The target was a bacterial GTPase Der C-terminal KH-domain-like domain-containing protein.

Target sequence: MDTSPLNDLVERSVRKNPMARFQNRSMSISYATQTGIKPPTFIFFVPHAKGVHFSYERYLMNAIRSEFGFDKVPIKLIFRKKR

Starting binder: PEKAIKKFVKEMEKEAVKMAKKNGILEPEAVAEAHVNEVEDFVETQPNLKLEDVIKEIEKEADVFKYAGMPPKDKDKLMKKLKKLAKKFVKEVQ

Computed backbone of the complex, before any changes:
């Protein structure tokens, strides 16, 4: 599946609202992809999964709903360590 | 010990990708990577690695397979395979 629109959205979103540092280390999203459809599920690869605040997860969720039209359905976001 | 970790990680990823592909999962390599990377990070940072702790970590991070649509029966089969690999790995590094 082509993930280019999702990653473009993520790049714009992070640029607009940079991620908070975690234990004095910078946070970014290296890569994002959709891995499930019932419900729509997205994996985000980050330096530190524990460093993603709930408020930032909510921010990304709202961006995804707005861009791709998931307004009225549950969606799942999963954050995992990138090698 | 670094070679043992890399072998363990590669074997886990191979089994996870195989099971994900069998189940028609959308992004089998990404789902496998999401699981394996957390387990790798865990084993790399433990000073006194115990089998029970590796197994706990493997199970803790396995929700990624559930949300990718892996049936519970096949997820359980995968967990059994990964636990077997974990046992082999822990013996190798003791």
């Amino acid at each position: 599946m082509d993930t280019s629109p999702l990653n473009d959205l993520v790049e714009r979103s992070v640029r607009k609202n940079p991620m908070a540092r975690f234990q004095n280390r910078s946070m970014s999203i290296s890569y994002a992809t959709q891995t499930g459809i019932k419900p729509p599920t997205f994996i985000f690869f980050v330096p530190h999964a524990k460093g993603v605040h709930f408020s930032y997860e909510r921010y990304l969720m709202n961006a995804i709903r707005s861009e791709f039209g998931f307004d009225k359905v549950p969606i799942k976001l999963i954050f995992r360590k990138k090698r | 010990p670094e070679k043992a970790i890399k072998k363990f990680v590669k074997e886990m990823e191979k089994e996870a990708v195989k099971m994900a592909k069998k189940n028609g999962i959308l992004e089998p390599e990404a789902v496998a990577e999401a699981h394996v990377n957390e387990v790798e990070d865990f084993v790399e940072t433990q000073p006194n690695l115990k089998l029970e702790d590796v197994i706990k970590e493997i199970e803790k991070e396995a929700d990624v397979f559930k949300y990718a649509g892996m049936p519970p029966k096949d997820k359980d089969k995968l967990m059994k395979k990964l636990k077997k690999l974990a046992k082999k790995f822990v013996k190798e590094v003791q």

All structures and outcomes were computational predictions, judged at the interface rather than measured.

## Round 1

The bottom line on Glu33Gln and His35Asn, in the binder's second helix, was poorer predicted binding. Gln33 still rested on target Phe45 but, being neutral, lost the salt bridge to Lys82. Asn35 gave up histidine's marginal contact with target Arg80, and binder Glu61 lost its backbone hydrogen bond to that arginine. The starting design remained the incumbent.

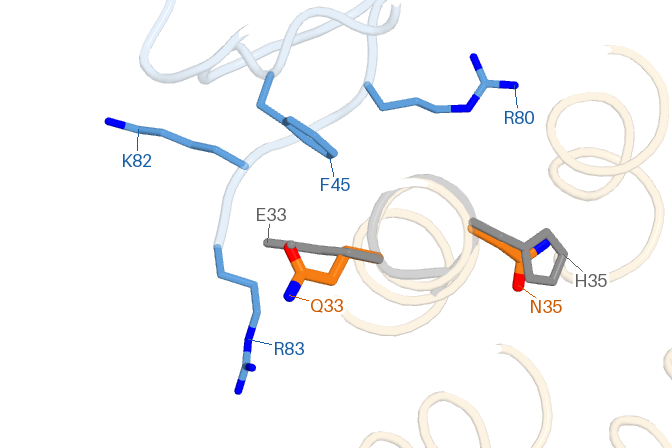
Glu33Gln and His35Asn near target Phe45, Arg80 and Lys82, with old side chains gray, new ones orange and target residues blue. Dashes in these pictures mark polar contacts in a single prediction; the text follows the consensus of the predictions, so the two can differ.

## Round 2

Glu27Lys, in the binder's loop, and Ala68Ser, in its third helix, were expected to strengthen the complex. Glu27 had simply packed against target Thr33 and Thr35, whereas Lys27 hydrogen-bonded to Thr33 and the Gln34 backbone. Ser68 turned a glancing contact with target Thr35 into packing and a hydrogen bond. Both plausibly suited this polar strand, and both were carried forward.

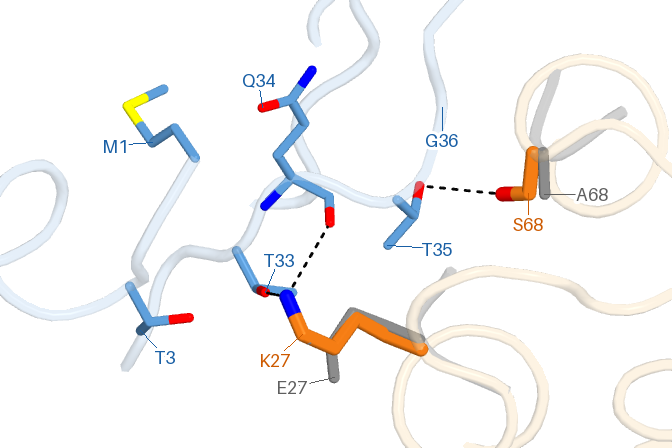
Glu27Lys and Ala68Ser beside target Thr33, Gln34 and Thr35.

## Round 3

With Lys27Glu and Ala34Gly in place, predicted binding fell steeply, and no reliable pose emerged. Ala34, in the second helix, had nestled against target Ile43, Phe45 and Arg80, its backbone hydrogen-bonded to Arg80. Since the starting design had accommodated Glu27, suspicion fell on glycine, which removes a methyl group and tends to loosen helices.

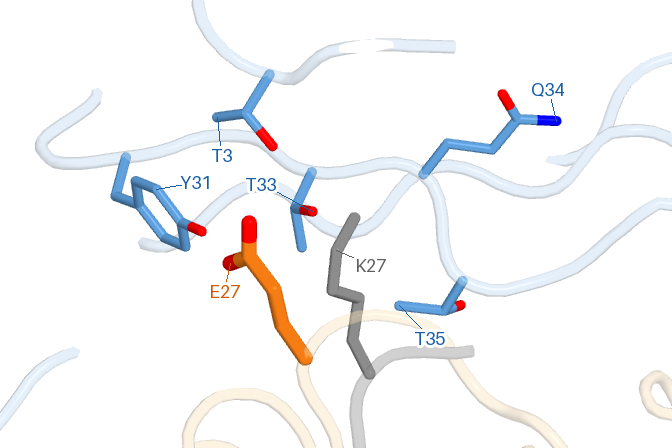
Lys27Glu, overlaid on the incumbent's pose, near target Thr33, Gln34 and Thr35.

## Round 4

The binder with Leu26Val and Glu38Arg was predicted to bind far less avidly than the incumbent, and could not be placed with confidence. Loop residue Leu26 had leaned on target Thr35. Glu38, in the second helix, had packed against target Arg80 and hydrogen-bonded to the Lys81 backbone. Arginine probably suited that basic stretch poorly, though the shorter valine may have contributed.

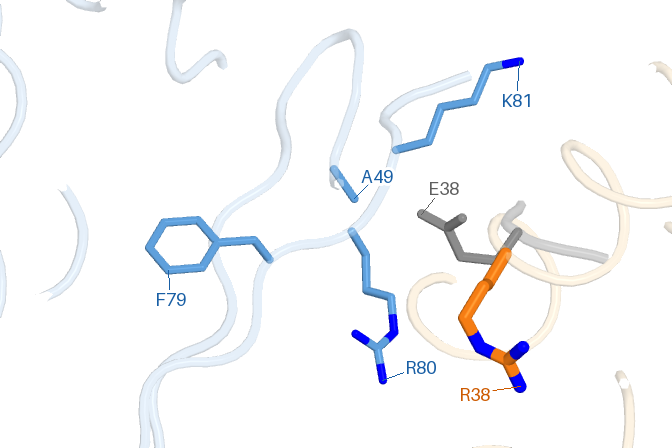
Glu38Arg near target Phe79, Arg80 and Lys81.

## Round 5

Assessed together, Ala30Lys and Ala34Gly badly underperformed the incumbent in the prediction, leaving the binding mode uncertain. Ala30, a helical turn before Ala34, had only grazed target Thr33, Ile43 and Phe45. Lysine added bulk and charge there, but glycine was the edit shared with round 3.

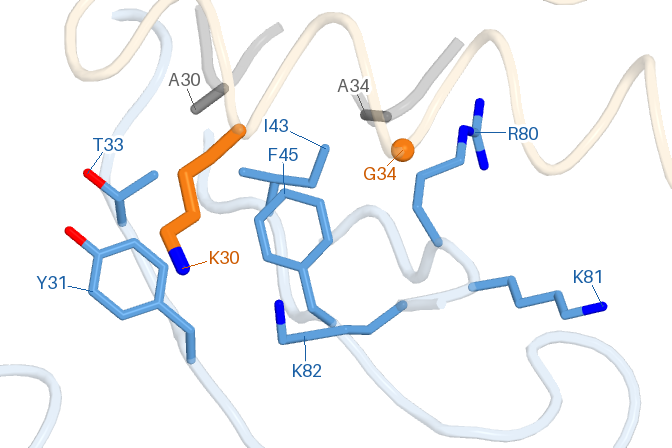
Ala30Lys and Ala34Gly beside target Ile43, Phe45 and Arg80.

## Round 6

For Leu26Arg, Ala30Lys and Ala34Gly, the bottom line was much poorer predicted binding. Arginine replaced the leucine lying on target Thr35, while the small side chain facing Ile43 and Phe45 from binder position 34 was again missing. Without a dependable pose, no new contacts could be read.

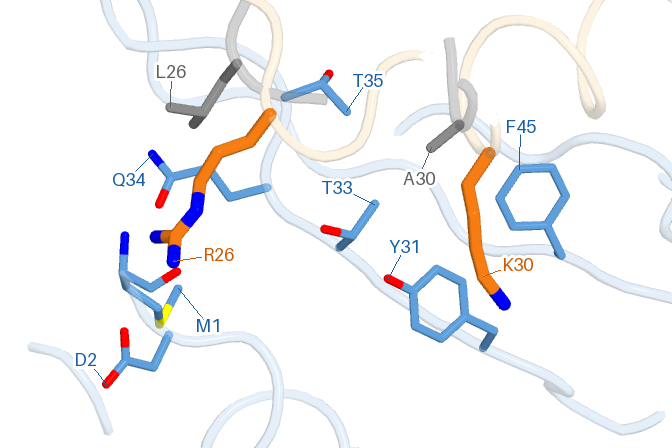
Leu26Arg and Ala30Lys, overlaid on the incumbent's pose, near target Met1, Thr35 and Phe45.

## Round 7

Leu26Arg and Ala30Lys were expected to leave the complex about as strong as the incumbent's, so neither was kept. Lys30 reached the target's aromatic Tyr31 and Phe45 but approached the like-charged Lys82. Arg26 only brushed target Met1 and Thr35, and binder Lys27 lost its hydrogen bonds. The comparison with round 6 was telling: Ala34Gly was the only difference, and it was enough to undo the modelled complex.

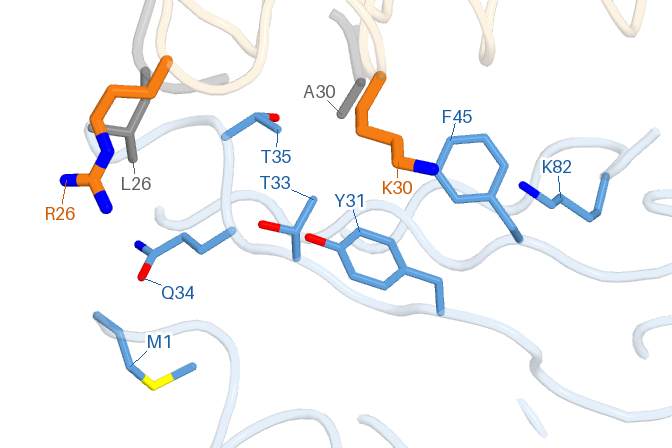
Leu26Arg and Ala30Lys near target Met1, Tyr31, Phe45 and Lys82.

## Round 8

With Leu26Arg and Glu61Asn in place, predicted binding rose. Arg26 exchanged leucine's packing on target Thr35 for a hydrogen bond to the Met1 backbone, a reach its length allowed. Asn61, in the third helix, traded a salt bridge with target Arg80 for packing and kept the backbone hydrogen bond. Binder Ala30 settled onto Phe45 and Tyr67 onto Pro39, while Lys27 loosened. Neither edit could be credited alone, and both entered the incumbent.

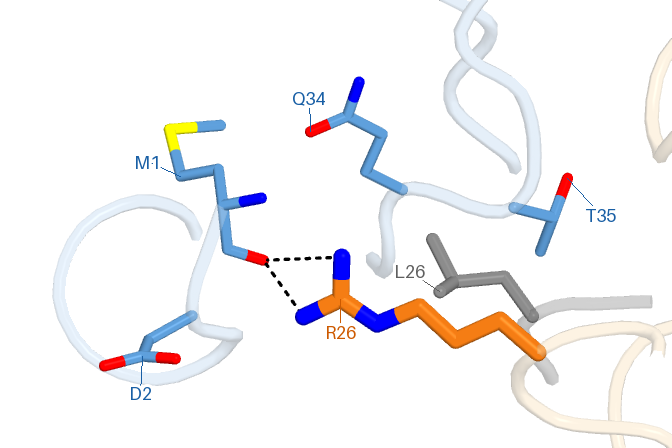
Leu26Arg near target Met1, Gln34 and Thr35.

## Round 9

The binder with Lys27Glu, Ala30Lys and Ala34Gly was expected to bind much less avidly than the incumbent, with no trustworthy pose. Lys27 had by now only skimmed the target, and Lys30 had been accommodated in round 7. The likeliest cause was again the loss of Ala34 against target Ile43, Phe45 and Arg80.

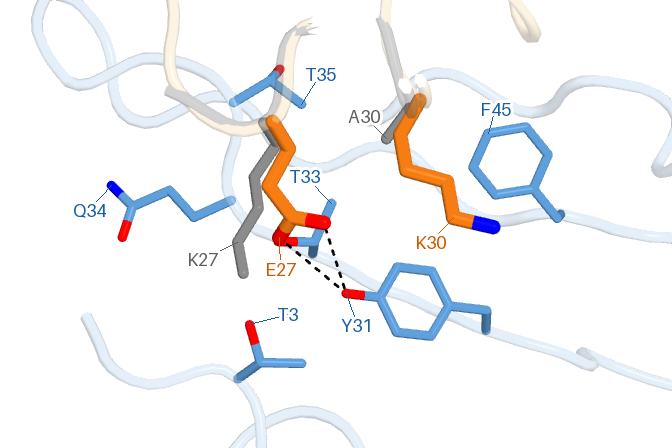
Lys27Glu and Ala30Lys near target Tyr31, Thr33 and Phe45.

## Round 10

On assessment, Lys27Tyr, Asp41Gly and Val64Ala fell far below the incumbent in predicted binding, and the placement became unreliable. Asp41, in the second helix, had formed a salt bridge with target Lys81. Val64, in the third, had covered the hydrophobic Ile43 and Ile78. Trimming either could have been costly, as could a bulky ring in the loop.

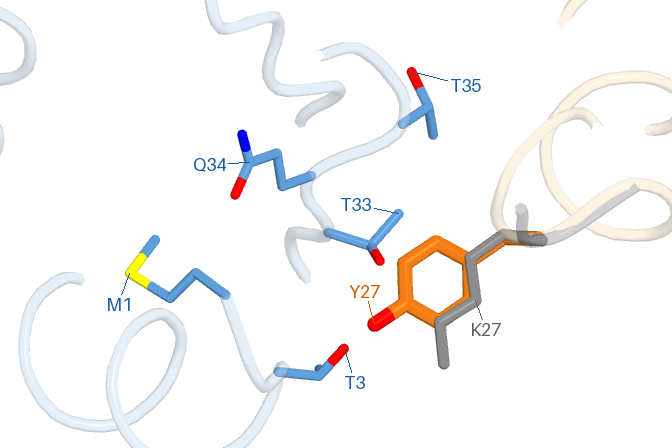
Lys27Tyr, overlaid on the incumbent's pose, near target Thr3, Thr33 and Thr35.

## Round 11

The verdict on Arg26Tyr and Ala30Arg was sharply poorer predicted binding. Tyr26 lost the hydrogen bond to the target's Met1 backbone and made only glancing contacts. Arg30 added target Tyr31 to alanine's contact with Phe45, while binder Tyr67 slipped off Pro39. These modest shifts did not fully explain so large a drop.

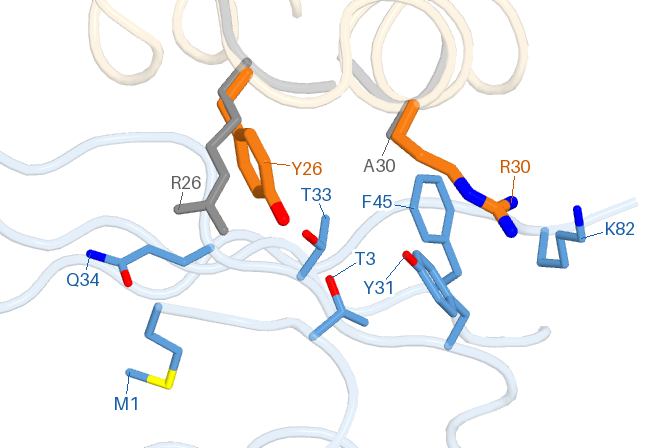
Arg26Tyr and Ala30Arg near target Met1, Tyr31 and Phe45.

## Round 12

Glu13Asp, Glu38Leu and Glu40Lys were expected to weaken the complex greatly, and no convincing pose was found. Glu13 in the first helix and Glu40 in the second had formed salt bridges with target Arg83, and Glu38 had engaged Arg80 and Lys81. Shortening, removing and reversing these charges together probably spoiled the match to the target's basic tail.

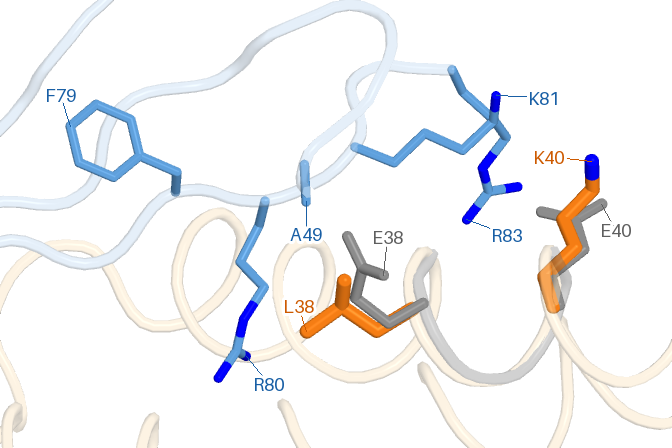
Glu38Leu and Glu40Lys, overlaid on the incumbent's pose, near target Arg80, Lys81 and Arg83.

## Round 13

With Arg26His and Glu38Tyr in place, predicted binding dropped heavily and the pose was unresolved. Histidine lacked the reach arginine had used to contact target Met1, and tyrosine replaced the carboxylate that accepted a hydrogen bond from the Lys81 backbone. Arginine, leucine and tyrosine at binder position 38 had now all accompanied severe losses, though always alongside other edits.

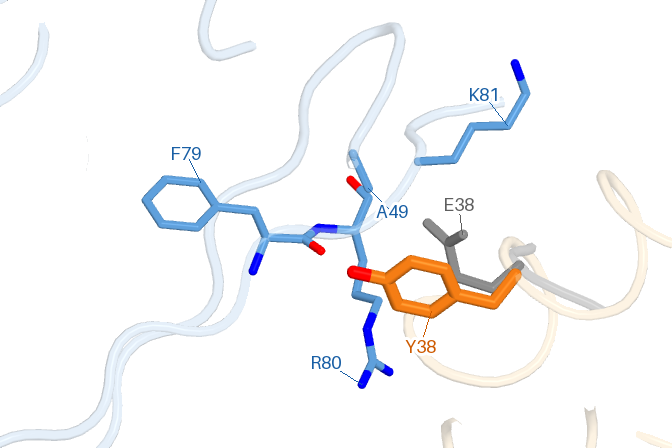
Glu38Tyr, overlaid on the incumbent's pose, near target Phe79, Arg80 and Lys81.

## Round 14

The binder with Val31Ala, Tyr67Ser and Ser68Thr was predicted to bind far less avidly than the incumbent, without a well-defined placement. Val31, in the second helix, and Ser68 had both contacted target Thr35. Tyr67, in the third helix, had spread across target Pro39, Thr41, Lys76 and Ile78. Serine could hardly cover that surface, making it a plausible but unproven culprit.

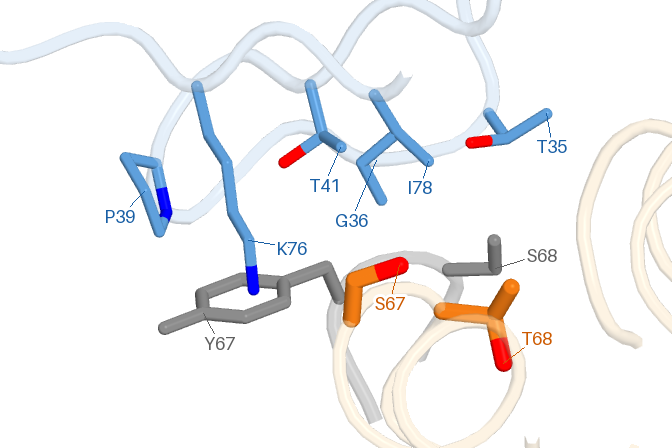
Tyr67Ser and Ser68Thr near target Thr35, Pro39, Thr41, Lys76 and Ile78.

## Round 15

Assessed as a pair, Tyr67Glu and Ser68Ala trailed the incumbent by a wide predicted margin. Glu67 gained a salt bridge with target Lys76 but abandoned Pro39 and Ile78, and binder Val64 also left Ile78. Ala68 lost the hydrogen bond to target Thr35. A charge pair apparently could not compensate for the lost packing and hydrogen bonding.

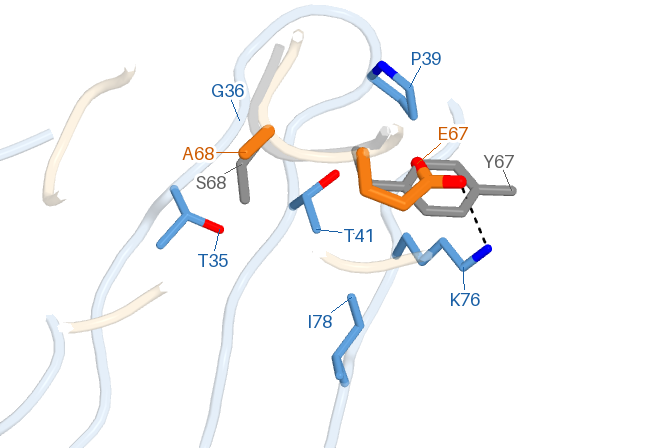
Tyr67Glu and Ser68Ala near target Thr35, Pro39, Lys76 and Ile78.

## Round 16

The bottom line on Val31Thr, Glu33Asp and Glu40Ile, all in the second helix, was improved predicted binding. Thr31, shaped like valine but bearing a hydroxyl, hydrogen-bonded to target Thr35 as binder Ser68 stopped doing so. The shorter Asp33 stayed on target Phe45 but lost the Lys82 salt bridge. Ile40 packed against target Arg83, whose salt bridge passed to binder Glu44. All three were carried forward, their individual contributions unresolved.

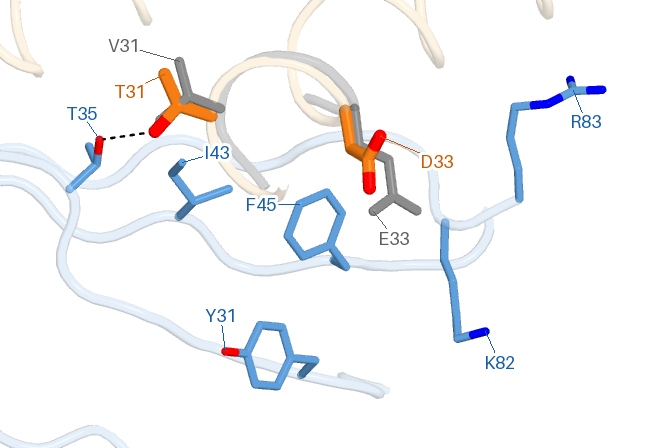
Val31Thr and Glu33Asp near target Thr35, Phe45 and Lys82.

## Round 17

Ala30Lys, Ile40Glu and Val64Ile were expected to weaken the complex. Lys30 again reached target Tyr31, and Ile64 kept valine's partners, Ile43 and Ile78. Glu40 scarcely met target Arg83, which paired with binder Glu13 and Asp33 instead of Glu44. Lost packing may have mattered more, since binder Asn61 and Tyr67 also lost theirs on Arg80 and Pro39, respectively. The incumbent stood.

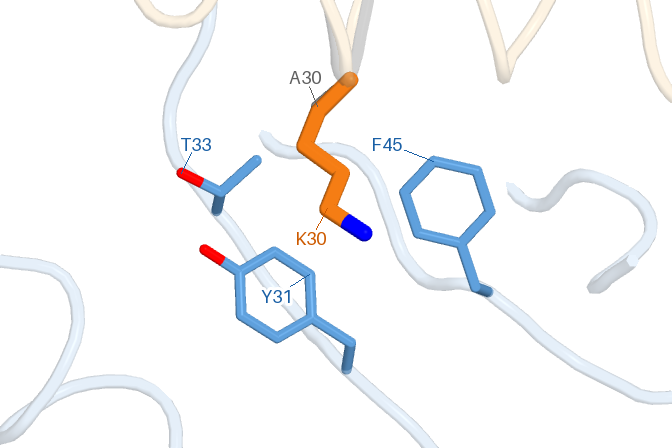
Ala30Lys near target Tyr31, Thr33 and Phe45.

## Round 18

With Lys27Glu and Asp33Glu in place, predicted binding fell. Glu27 rested on target Thr33 as lysine had, and Glu33 recovered the salt bridge to Lys82. Binder Arg26 gained a hydrogen bond to the Gln34 backbone, while Tyr67 left Pro39. The contacts offered no clear explanation, but restoring the salt bridge was evidently no guarantee of improvement.

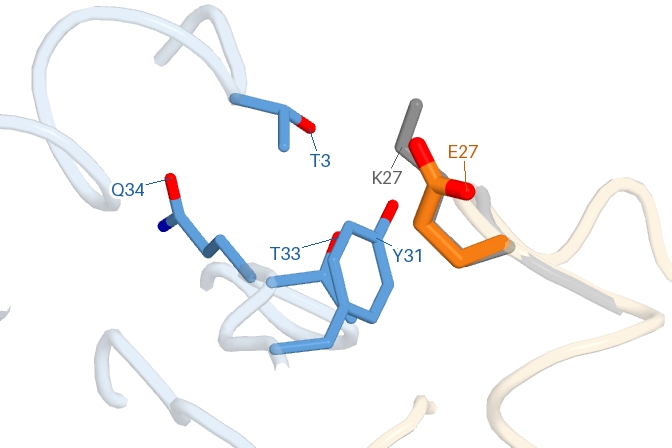
Lys27Glu near target Tyr31, Thr33 and Gln34.

## What the predictions favored

The best design was that of round 16, with a confidently modelled interface and far better predicted binding than the start. It carried Leu26Arg, Glu27Lys, Val31Thr, Glu33Asp, Glu40Ile, Glu61Asn and Ala68Ser.

Final binder: PEKAIKKFVKEMEKEAVKMAKKNGIRKPEATADAHVNEVIDFVETQPNLKLEDVIKEIEKNADVFKYSGMPPKDKDKLMKKLKKLAKKFVKEVQ

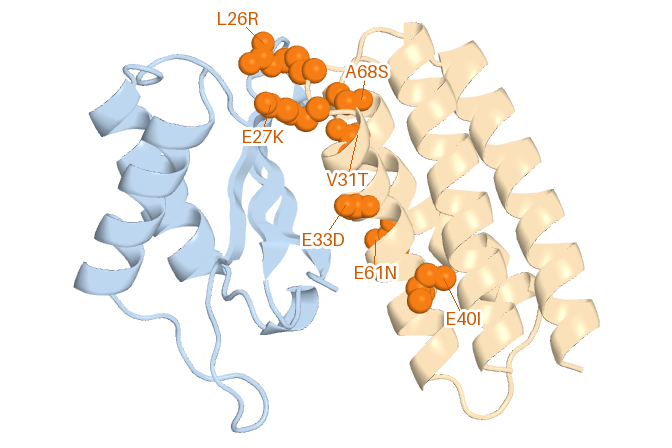
The whole final complex, with the target pale blue, the binder pale orange and side chains that differ from the start as orange spheres.

The predictions favored a binder that covered the target's hydrophobic strand surface: Ala34 against Ile43 and Phe45, Val64 over Ile43 and Ile78, and a broad aromatic Tyr67 spanning Pro39 to Ile78. Alanine sufficed at binder position 30, where long basic residues brought no evident gain.

Along the target's basic tail, Arg80 to Arg83, they favored acidic Glu38, Asp41 and Glu44, with packing from Ile40 and Asn61. Not every available salt bridge was needed. At the polar edge formed by target Met1 and Thr33 to Thr35, they favored long Arg26 and Lys27 and the small, hydroxyl-bearing Thr31 and Ser68.

The clearest thing to avoid in the binder was glycine at position 34. Replacing Glu38 or Tyr67, putting a ring at position 26, or trimming Asp41 and Val64 also accompanied large predicted losses, although those edits were only tested in combination.